# Designing a minibinder for an archaeal nucleotidyltransferase domain

The target is a nucleotidyltransferase domain-containing protein from Archaea.

Target sequence: MEIIPYREDILKYVEKLKEKLGAKLIILYGSIAKGNFGVGSDIDILIVSDALPENFLERLKVLFLLNESFAPIEAIGYKSDEFRKMVVNAHPIALDALYEGIILHKDEKYEKEIRKIFREVMKRVRKEDFGWIKL

Starting minibinder: MRRFTFEVEIEISADRPVTVDPEPLDGYLERMARFAVRYLLLNPDGADEVTWEGEVGGLTITLRMRRLDSPDAQ

Co-folded model of the target and the binder:
Amino acid sequence: MEIIPYREDILKYVEKLKEKLGAKLIILYGSIAKGNFGVGSDIDILIVSDALPENFLERLKVLFLLNESFAPIEAIGYKSDEFRKMVVNAHPIALDALYEGIILHKDEKYEKEIRKIFREVMKRVRKEDFGWIKL
Amino acid sequence: MRRFTFEVEIEISADRPVTVDPEPLDGYLERMARFAVRYLLLNPDGADEVTWEGEVGGLTITLRMRRLDSPDAQ
Repeated sequence: MEIIPYREDILKYVEKLKEKLGAKLIILYGSIAKGNFGVGSDIDILIVSDALPENFLERLKVLFLLNESFAPIEAIGYKSDEFRKMVVNAHPIALDALYEGIILHKDEKYEKEIRKIFREVMKRVRKEDFGWIKL
Repeated sequence: MRRFTFEVEIEISADRPVTVDPEPLDGYLERMARFAVRYLLLNPDGADEVTWEGEVGGLTITLRMRRLDSPDAQ
């Protein structure tokens, strides 16, 4: 975290997500989490919150406007049951976030439940350079 | 060929003198407009206009965007 560009702006965003959305899980993922941050790279953040709107486009709006900094944050959000189902179904975004993401905030009980499911799913998949393969 | 035309108004204001580097501001405006376009194009029951207000770097940025009918769409 200390070597990531926009560190202070990311931390402020995390506090906004906790305050306004009661986030249960916030994960930094994508190229920046893997150390591949270059000029013009986005900051990919995944949020789990039951306070998110049902409409996905409204979620994108809310998540954009909560960023009060110039940091190029690209946020995506799921409700807790939605994210759980994504992990169960080996959805690539969920697997990438859990496998190589940096956890910025977690509800301990929820995160432990998700990790238990993730460990079982990992028995049935393999990470490749181009994505995930189900075995 | 179908074309989609948008009218956009951006108001940038501040209560106090503010120094903002041009490049970060350009990036913010680009993201705000991109998300607004996506919202208007992909929302099948939505209005053809949005007004979004963001607070960033001591600025208040208001974007109003309206989707216009194309003459070729008639």

All structures and outcomes here come from a prediction model and its scoring of the interface, and none has been confirmed by experiment.

## The binder's helix and second strand

The first design changes proline 24 to glutamate, near the start of the binder's helix, where the proline rests against the target's Phe70. Computed binding goes down, and the model cannot place the binder reliably. In this sequence, the rigid proline may help hold the helix against the aromatic ring. The starting design remains the running best.

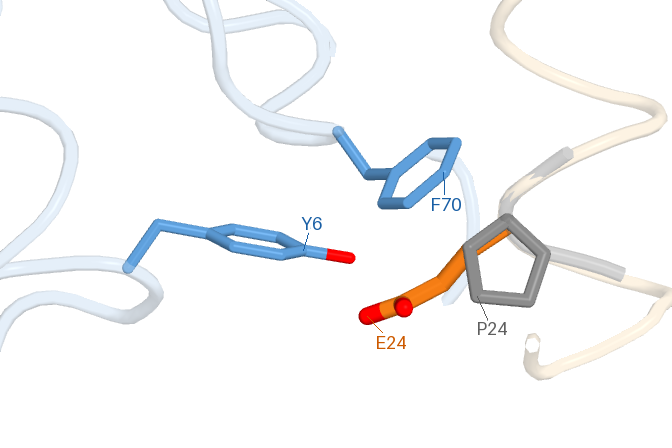
Proline 24 to glutamate near the target's Tyr6 and Phe70, with the old side chain in gray, the new one in orange and target residues in blue. The close-ups each come from a single predicted structure, whose polar contacts are dashed; the description keeps to bonds found in a majority of the models.

Next come methionine 32 to glutamine, phenylalanine 35 to leucine and valine 56 to phenylalanine. Both helix residues lie against the target's Phe64, while Val56, on the second strand, meets its Glu68, Ser69 and Phe70. The design is far inferior by the score and has no dependable binding position. Added polarity beside Phe64 or crowding at the strand could be responsible.

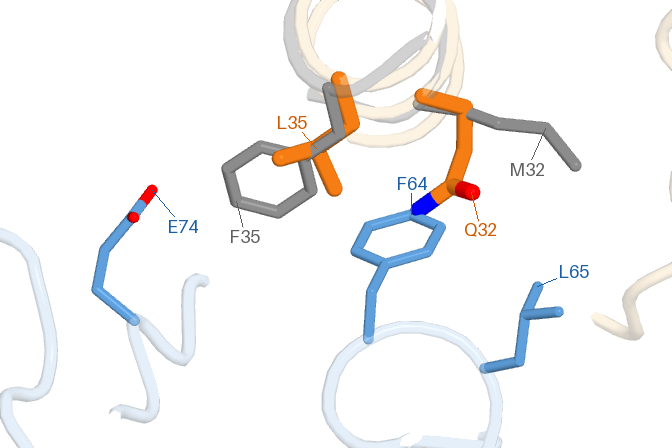
Phenylalanine 35 to leucine and methionine 32 to glutamine, laid onto the earlier pose beside the target's Phe64, Leu65 and Glu74.

Valine 56 to alanine, on its own, trims the side chain facing the target's loop from Glu68 to Phe70. The modelled interface improves, making this the running best. Alanine keeps the same neighbors, and the binder's Arg31 gains a hydrogen bond to the backbone of the target's Ala71. A lone methyl group probably lets the loop settle more comfortably against the binder.

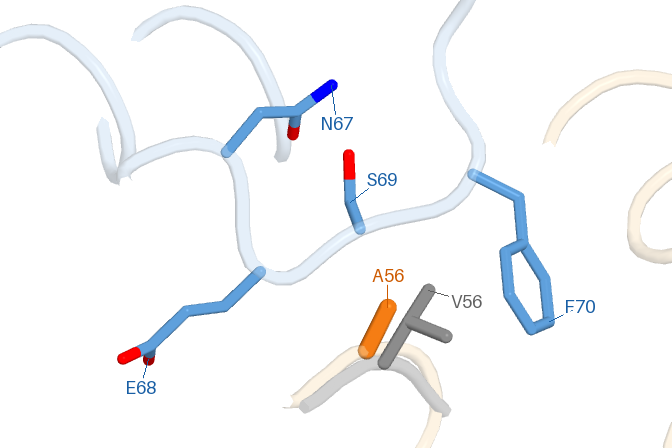
Valine 56 to alanine beside the target's Asn67, Glu68, Ser69 and Phe70.

Another design combines arginine 38 to methionine, tyrosine 39 to methionine and glycine 54 to arginine. Arg38 and Gly54 only graze the target's Leu60 and Leu65, respectively, whereas Tyr39 lies against its Leu57 and Glu58 and hydrogen-bonds to the latter. Computed binding goes down sharply, leaving the pose uncertain. Methionine cannot replace the tyrosine's hydroxyl, and arginine may not fit where glycine sat, so Ala56 stays the only change retained.

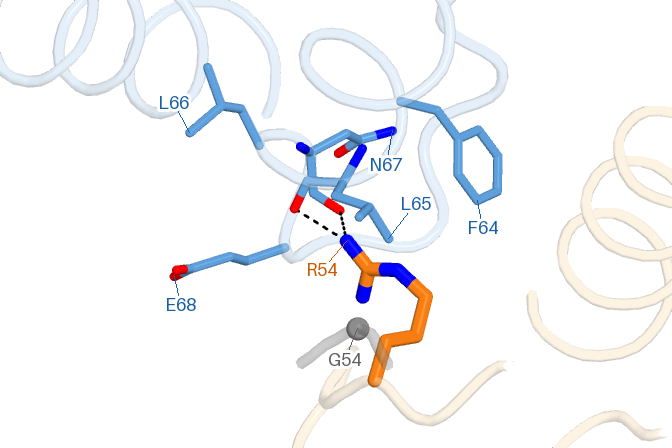
Glycine 54 to arginine beside the target's stretch from Phe64 to Glu68.

## Around the target's Phe64 and Phe70

Proline 24 to glutamate returns, now alongside Ala56, again replacing a residue that touches the target's Phe70. It is expected to reduce affinity, and the running best stands. This time the model shows Glu24 against Phe70 and hydrogen-bonded to the target's Tyr6. An extra hydrogen bond does not guarantee a gain, and these contacts leave the loss unexplained.

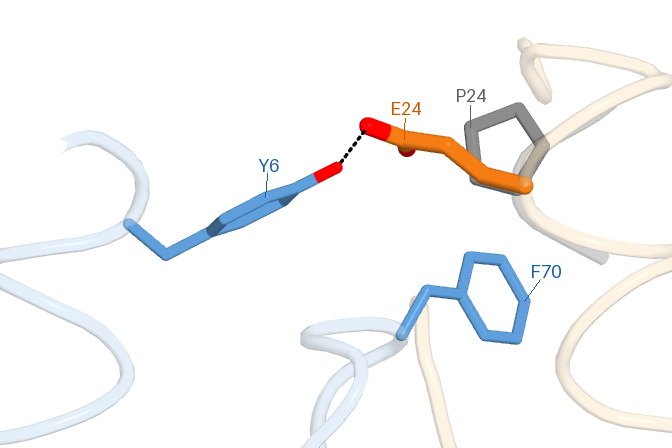
Proline 24 to glutamate with the target's Tyr6 and Phe70.

Tyrosine 28 to phenylalanine removes just a hydroxyl from the helix residue that contacts both Phe64 and Phe70 of the target. The design is expected to be a much weaker binder and is set aside. With no trustworthy pose to inspect, and no hydrogen bond seen from Tyr28 to the target, the hydroxyl's role is unclear.

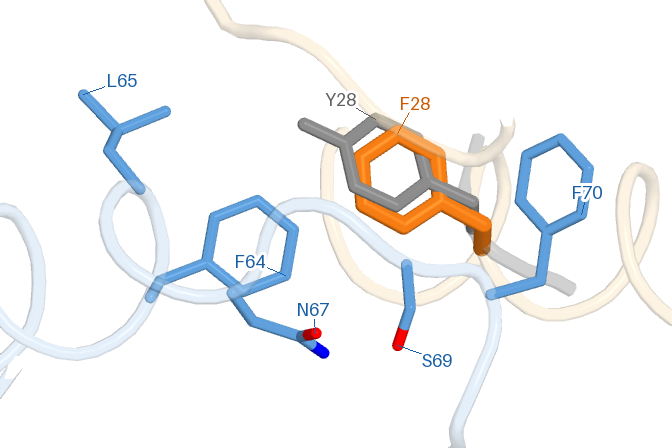
Tyrosine 28 to phenylalanine among the target's Phe64, Leu65, Asn67, Ser69 and Phe70.

The next design makes three mutations: phenylalanine 35 to valine, valine 37 to alanine and glycine 57 to asparagine. Phe35 touches the target's Phe64, Val37 has no lasting contact, and Gly57, in a binder loop, shares a backbone hydrogen bond with the target's Glu68. Computed binding goes up, and all three join the running best.

Val35 now meets the target's Leu60, while Ala37 stays out of the interface. Asn57 keeps the backbone bond and adds contact with Phe70, although the binder's Arg31 loses its bond to the target's Ala71. Giving position 57 a side chain that reaches the ring plausibly helps, but no mutation can be credited individually.

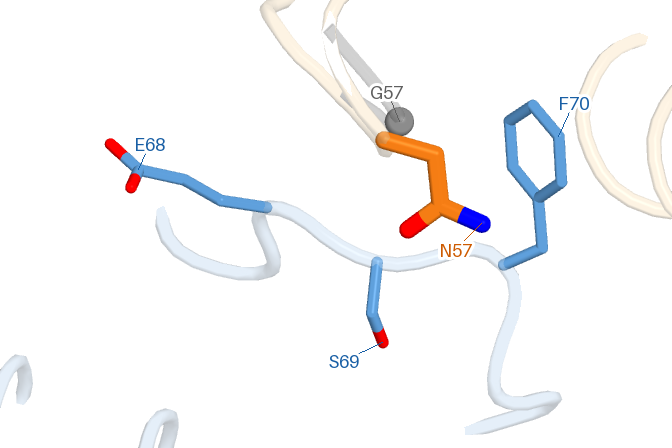
Glycine 57 to asparagine beside the target's Glu68, Ser69 and Phe70.

Leucine 25 to isoleucine, arginine 31 to isoleucine and tyrosine 39 to arginine all fall on the helix. Leu25 touches the target's Phe70, and Tyr39 its Leu57 and Glu58. Arg31 lies along its Phe64 and Pro72 while hydrogen-bonding to the Phe70 backbone. The modelled interface deteriorates badly, with no convincing placement, and the mutations are dropped. Isoleucine has neither arginine's reach nor its hydrogen-bond donors, which may account for part of the loss.

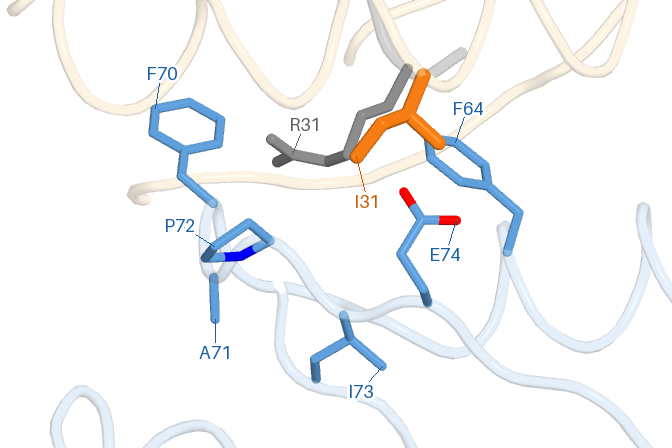
Arginine 31 to isoleucine, laid onto the earlier pose near the target's Phe64 and residues Phe70 to Glu74.

Methionine 32 to tryptophan, valine 35 to phenylalanine and asparagine 43 to valine follow. The original residues touch the target's Phe64, Leu60 and, faintly, Leu57, in that order. This combination is expected to reduce affinity greatly and is not kept. The model finds no firm pose, perhaps because two large rings on neighboring helix turns overfill the space by Phe64.

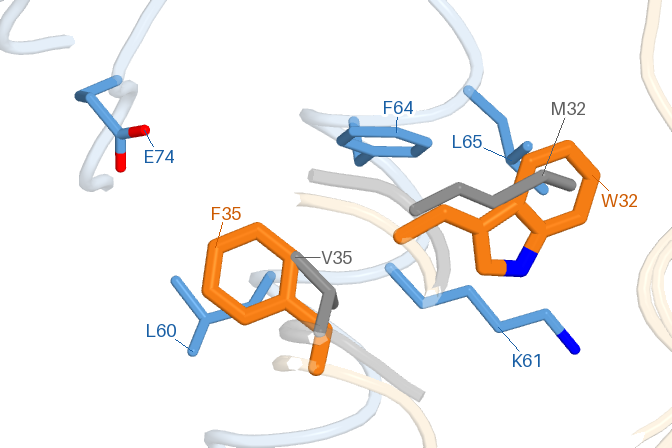
Valine 35 to phenylalanine and methionine 32 to tryptophan near the target's Leu60, Lys61, Phe64 and Leu65.

The following design has leucine 25 to glutamine, methionine 32 to tyrosine and leucine 42 to isoleucine, replacing side chains that meet the target's Phe70, Phe64 and Leu57, respectively. By the score it is far inferior to the running best, and its position on the target is unresolved. Every replacement of Met32 has come in a poor design, suggesting that a flexible, nonpolar chain suits Phe64, though other mutations always accompanied it.

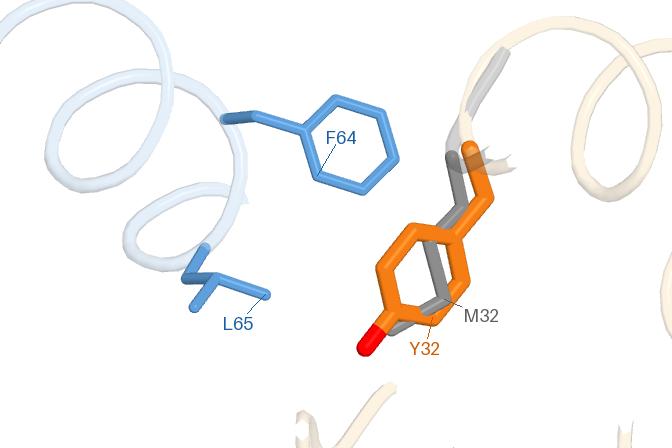
Methionine 32 to tyrosine beside the target's Phe64 and Leu65.

Threonine 19 to glutamate, proline 24 to glutamate and glutamate 55 to histidine come together next. Thr19 sits in a loop without steady contact, Pro24 touches the target's Phe70, and Glu55, on the strand, brushes its Asn67 and Glu68. The result is expected to be a stronger binder and becomes the running best.

The new residues have much the same contacts as the old. Elsewhere, the binder's Val35 adds the target's Phe64, and Ala56 loses touch with Glu68. Removing a negative charge near Glu68 may ease repulsion, but the contacts do not settle the cause. Glu24 was unfavorable twice on its own, so either its effect depends on context or its companions outweigh it.

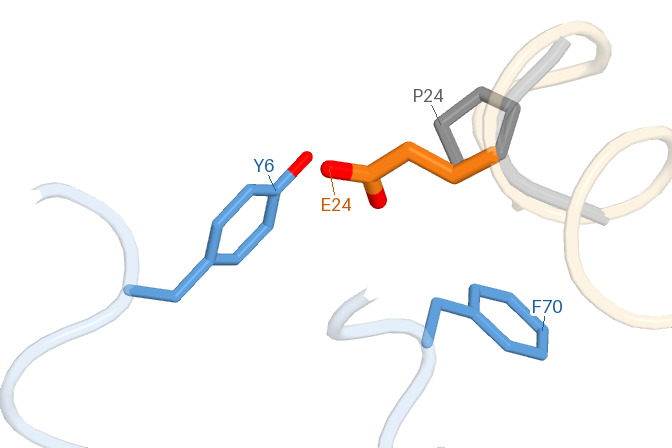
Proline 24 to glutamate, shown with the target's Tyr6 and Phe70.

## Along the helix to the target's Leu57 and Glu58

Tyrosine 28 to phenylalanine is now joined by tyrosine 39 to leucine and leucine 42 to phenylalanine. Tyr28 spans the target's Phe64 and Phe70, Tyr39 engages its Leu57 and Glu58, and Leu42 also touches Leu57. Computed binding goes down steeply, so the running best is unchanged.

Phe28 keeps both aromatic partners. Leu39 retains its neighbors and reaches the target's Lys61, but cannot hydrogen-bond to Glu58. Phe42 only skims Leu57, and the binder's Val35 loses Phe64. The missing bond and a looser fit at the helix end are likely contributors.

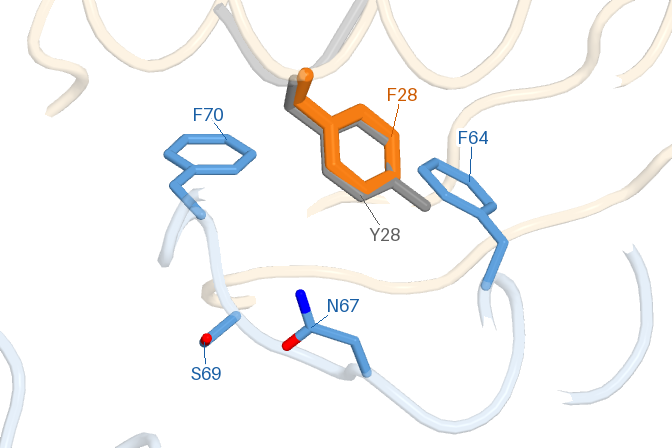
Tyrosine 28 to phenylalanine near the target's Phe64, Asn67, Ser69 and Phe70.

Another combination is tyrosine 28 to tryptophan, arginine 34 to threonine and asparagine 43 to tyrosine. Besides Tyr28's contacts with the two target phenylalanines, this involves Arg34's salt bridge to the target's Glu74 and Asn43's contact with its Leu57. The modelled interface deteriorates severely, and the design is discarded without a reliable pose. Tryptophan may be too broad for the tyrosine's place, though the other mutations could contribute.

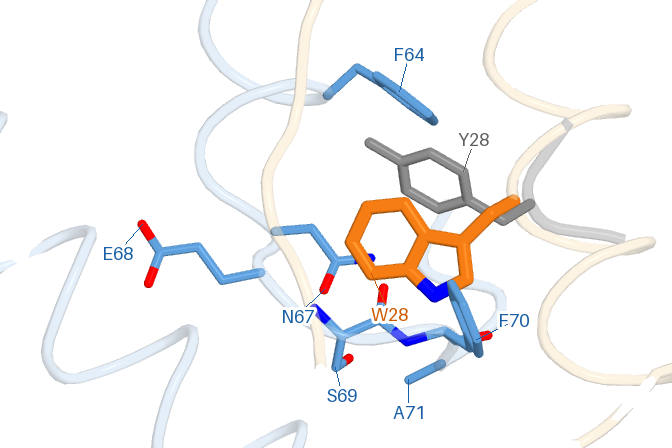
Tyrosine 28 to tryptophan, laid onto the earlier pose by the target's Phe64 and residues Asn67 to Ala71.

Glutamate 24 to serine, leucine 42 to isoleucine and alanine 56 to isoleucine alter residues touching the target's Phe70, its Leu57, and its Ser69 and Phe70, respectively. A much weaker binder is expected, and the running best holds. The model cannot settle on a pose. Since alanine outperformed valine at position 56, crowding by the still larger isoleucine is a reasonable suspect.

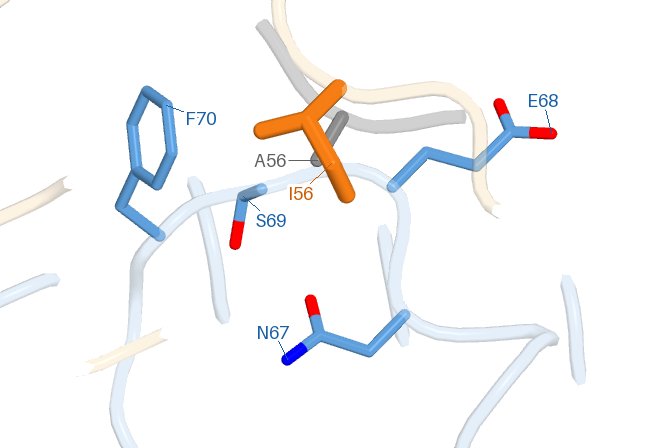
Alanine 56 to isoleucine against the target's Asn67, Glu68, Ser69 and Phe70.

Next are tyrosine 28 to alanine, tyrosine 39 to histidine and asparagine 57 to phenylalanine. Tyr28 meets the target's Phe64 and Phe70, Tyr39 its Leu57 and Glu58, and the binder's Asn57 its Glu68 backbone and Phe70. The design is far inferior by the score, cannot be placed with confidence, and goes no further. Alanine probably leaves a gap by the phenylalanines, and histidine may be too short to reach Glu58.

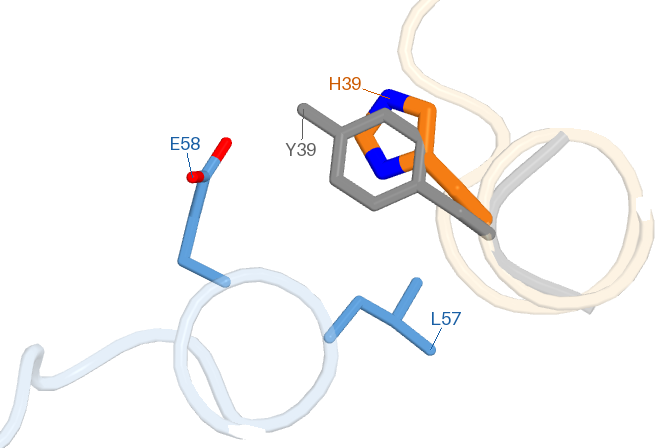
Tyrosine 39 to histidine, laid onto the earlier pose with the target's Leu57 and Glu58.

Tyrosine 39 to arginine appears again, with asparagine 43 to methionine and histidine 55 to threonine. Tyr39 and Asn43 share the target's Leu57, the tyrosine also bonds to Glu58, and His55 lightly touches the target's Asn67 and Glu68. Computed binding goes down a long way, with no clear pose, and nothing is carried forward. Arginine could in principle pair with Glu58, but charge may be a poor substitute for a ring that also covers Leu57.

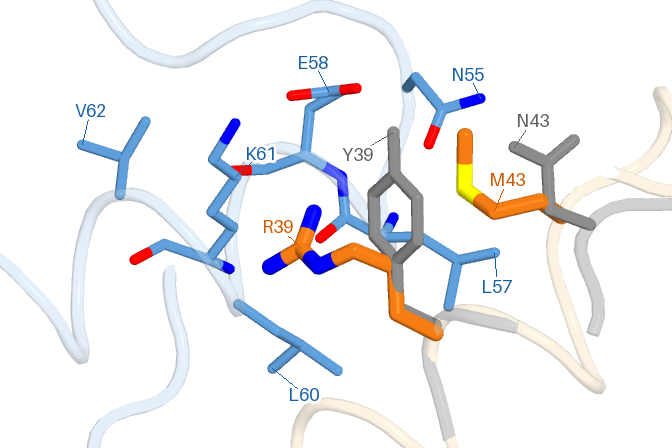
Tyrosine 39 to arginine and asparagine 43 to methionine, laid onto the earlier pose near the target's Leu57, Glu58, Leu60 and Lys61.

Tyrosine 39 to serine and asparagine 43 to aspartate affect the same contacts around the target's Leu57 and Glu58. They come with glutamate 53 to aspartate, at a strand position that grazes its Leu65. The trio is expected to reduce affinity and is not adopted.

Ser39 and Asp43 scarcely reach Leu57, the Glu58 bond disappears, and Asp53 remains marginal. The binder's Trp52 gains the target's Phe64 and Ala56 regains Glu68, while Val35 loses Phe64. Those gains apparently cannot make up for the weakened hold on Leu57 and Glu58.

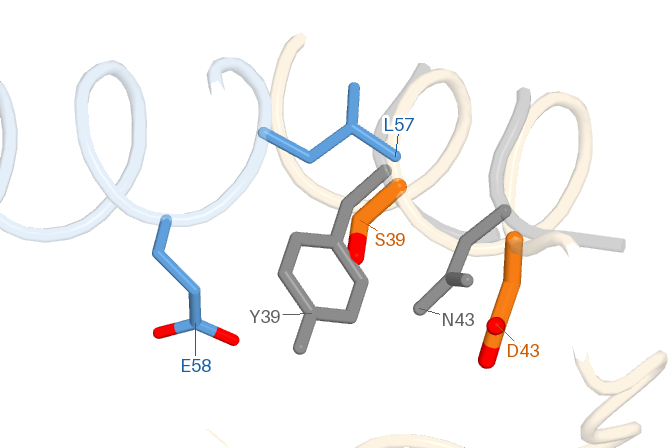
Tyrosine 39 to serine and asparagine 43 to aspartate by the target's Leu57 and Glu58.

## The helix face toward the target's Phe70 and Glu74

Leucine 25 to arginine, arginine 34 to leucine and asparagine 43 to arginine replace residues that touch the target's Phe70, form the salt bridge with its Glu74, and contact its Leu57, respectively. Computed binding is about level, so the running best stays.

Arg25 still lies against Phe70, Leu34 makes no lasting contact, and Arg43 just brushes Leu57. The binder's Val20 picks up Phe70, and its Asn57 adds a hydrogen bond to that residue's backbone. The salt bridge seems dispensable here, possibly because these gains offset it.

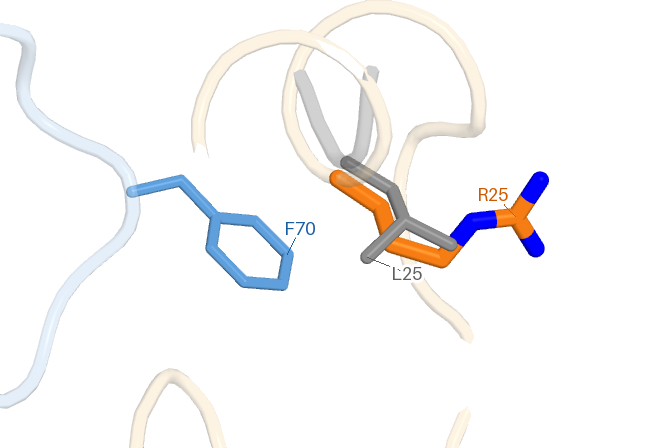
Leucine 25 to arginine beside the target's Phe70.

Tyrosine 28 to phenylalanine is then made alone on the running best, at the position spanning the target's Phe64 and Phe70. The design is inferior by the score and is not kept. Phe28 preserves both contacts, so they do not explain the tyrosine's advantage. The loss is smaller than when Leu39 and Phe42 accompanied it, which suggests that one or both of those added to the damage.

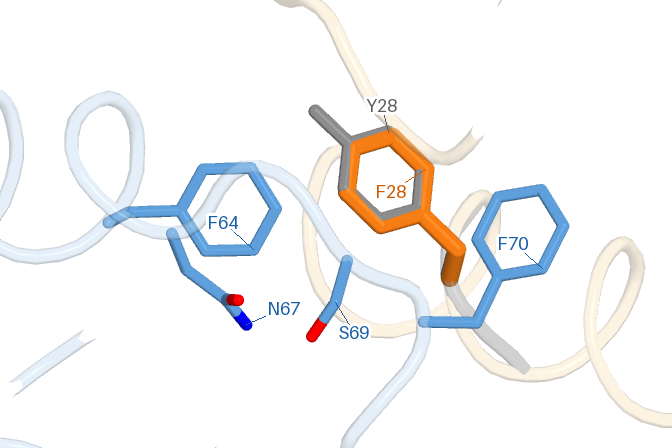
Tyrosine 28 to phenylalanine with the target's Phe64, Asn67, Ser69 and Phe70.

## What this target wants from a binder

The best design overall carries Glu19, Glu24, Val35, Ala37, His55, Ala56 and Asn57. It has a confidently modelled interface and is predicted to be a far stronger binder than the start.

Final minibinder: MRRFTFEVEIEISADRPVEVDPEELDGYLERMARVAARYLLLNPDGADEVTWEGHANGLTITLRMRRLDSPDAQ

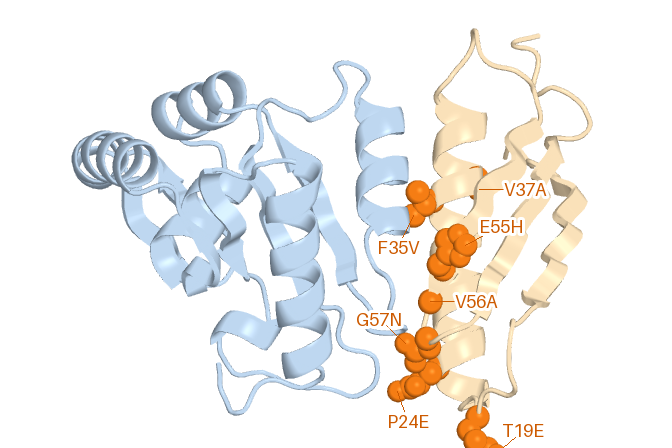
The whole final complex, with the target pale blue, the binder pale orange and side chains that differ from the start as orange spheres.

The predictions favor a binder that gathers side chains around the target's Phe64 and Phe70. Tyrosine at binder position 28 spans both and is preferred even to phenylalanine. Flexible Met32 and compact Val35 cover Phe64, while Arg31 supplies a long chain and a hydrogen bond to the Phe70 backbone. Positions 24 and 25 also touch Phe70 and can accept charged side chains in some combinations.

Against the target's loop from Glu68 to Phe70, they favor a small residue at binder position 56, where alanine is the only gain traced to a single mutation. Asn57 beside it combines a backbone hydrogen bond with ring contact, and Trp52 on the strand rests against the target's Lys61.

At the far end of the helix, the favored arrangement is Tyr39, covering the target's Leu57 and bonding to Glu58, supported by Leu42 and Asn43. Every design replacing Tyr39 or Leu42 fares worse, although neither was changed alone. Arg34's salt bridge to the target's Glu74 looks more negotiable.

The predictions argue against replacing either tyrosine or enlarging position 56. More tentatively, since the evidence comes from combined mutations, they also disfavor bulky rings at position 32 and the loss of Arg31.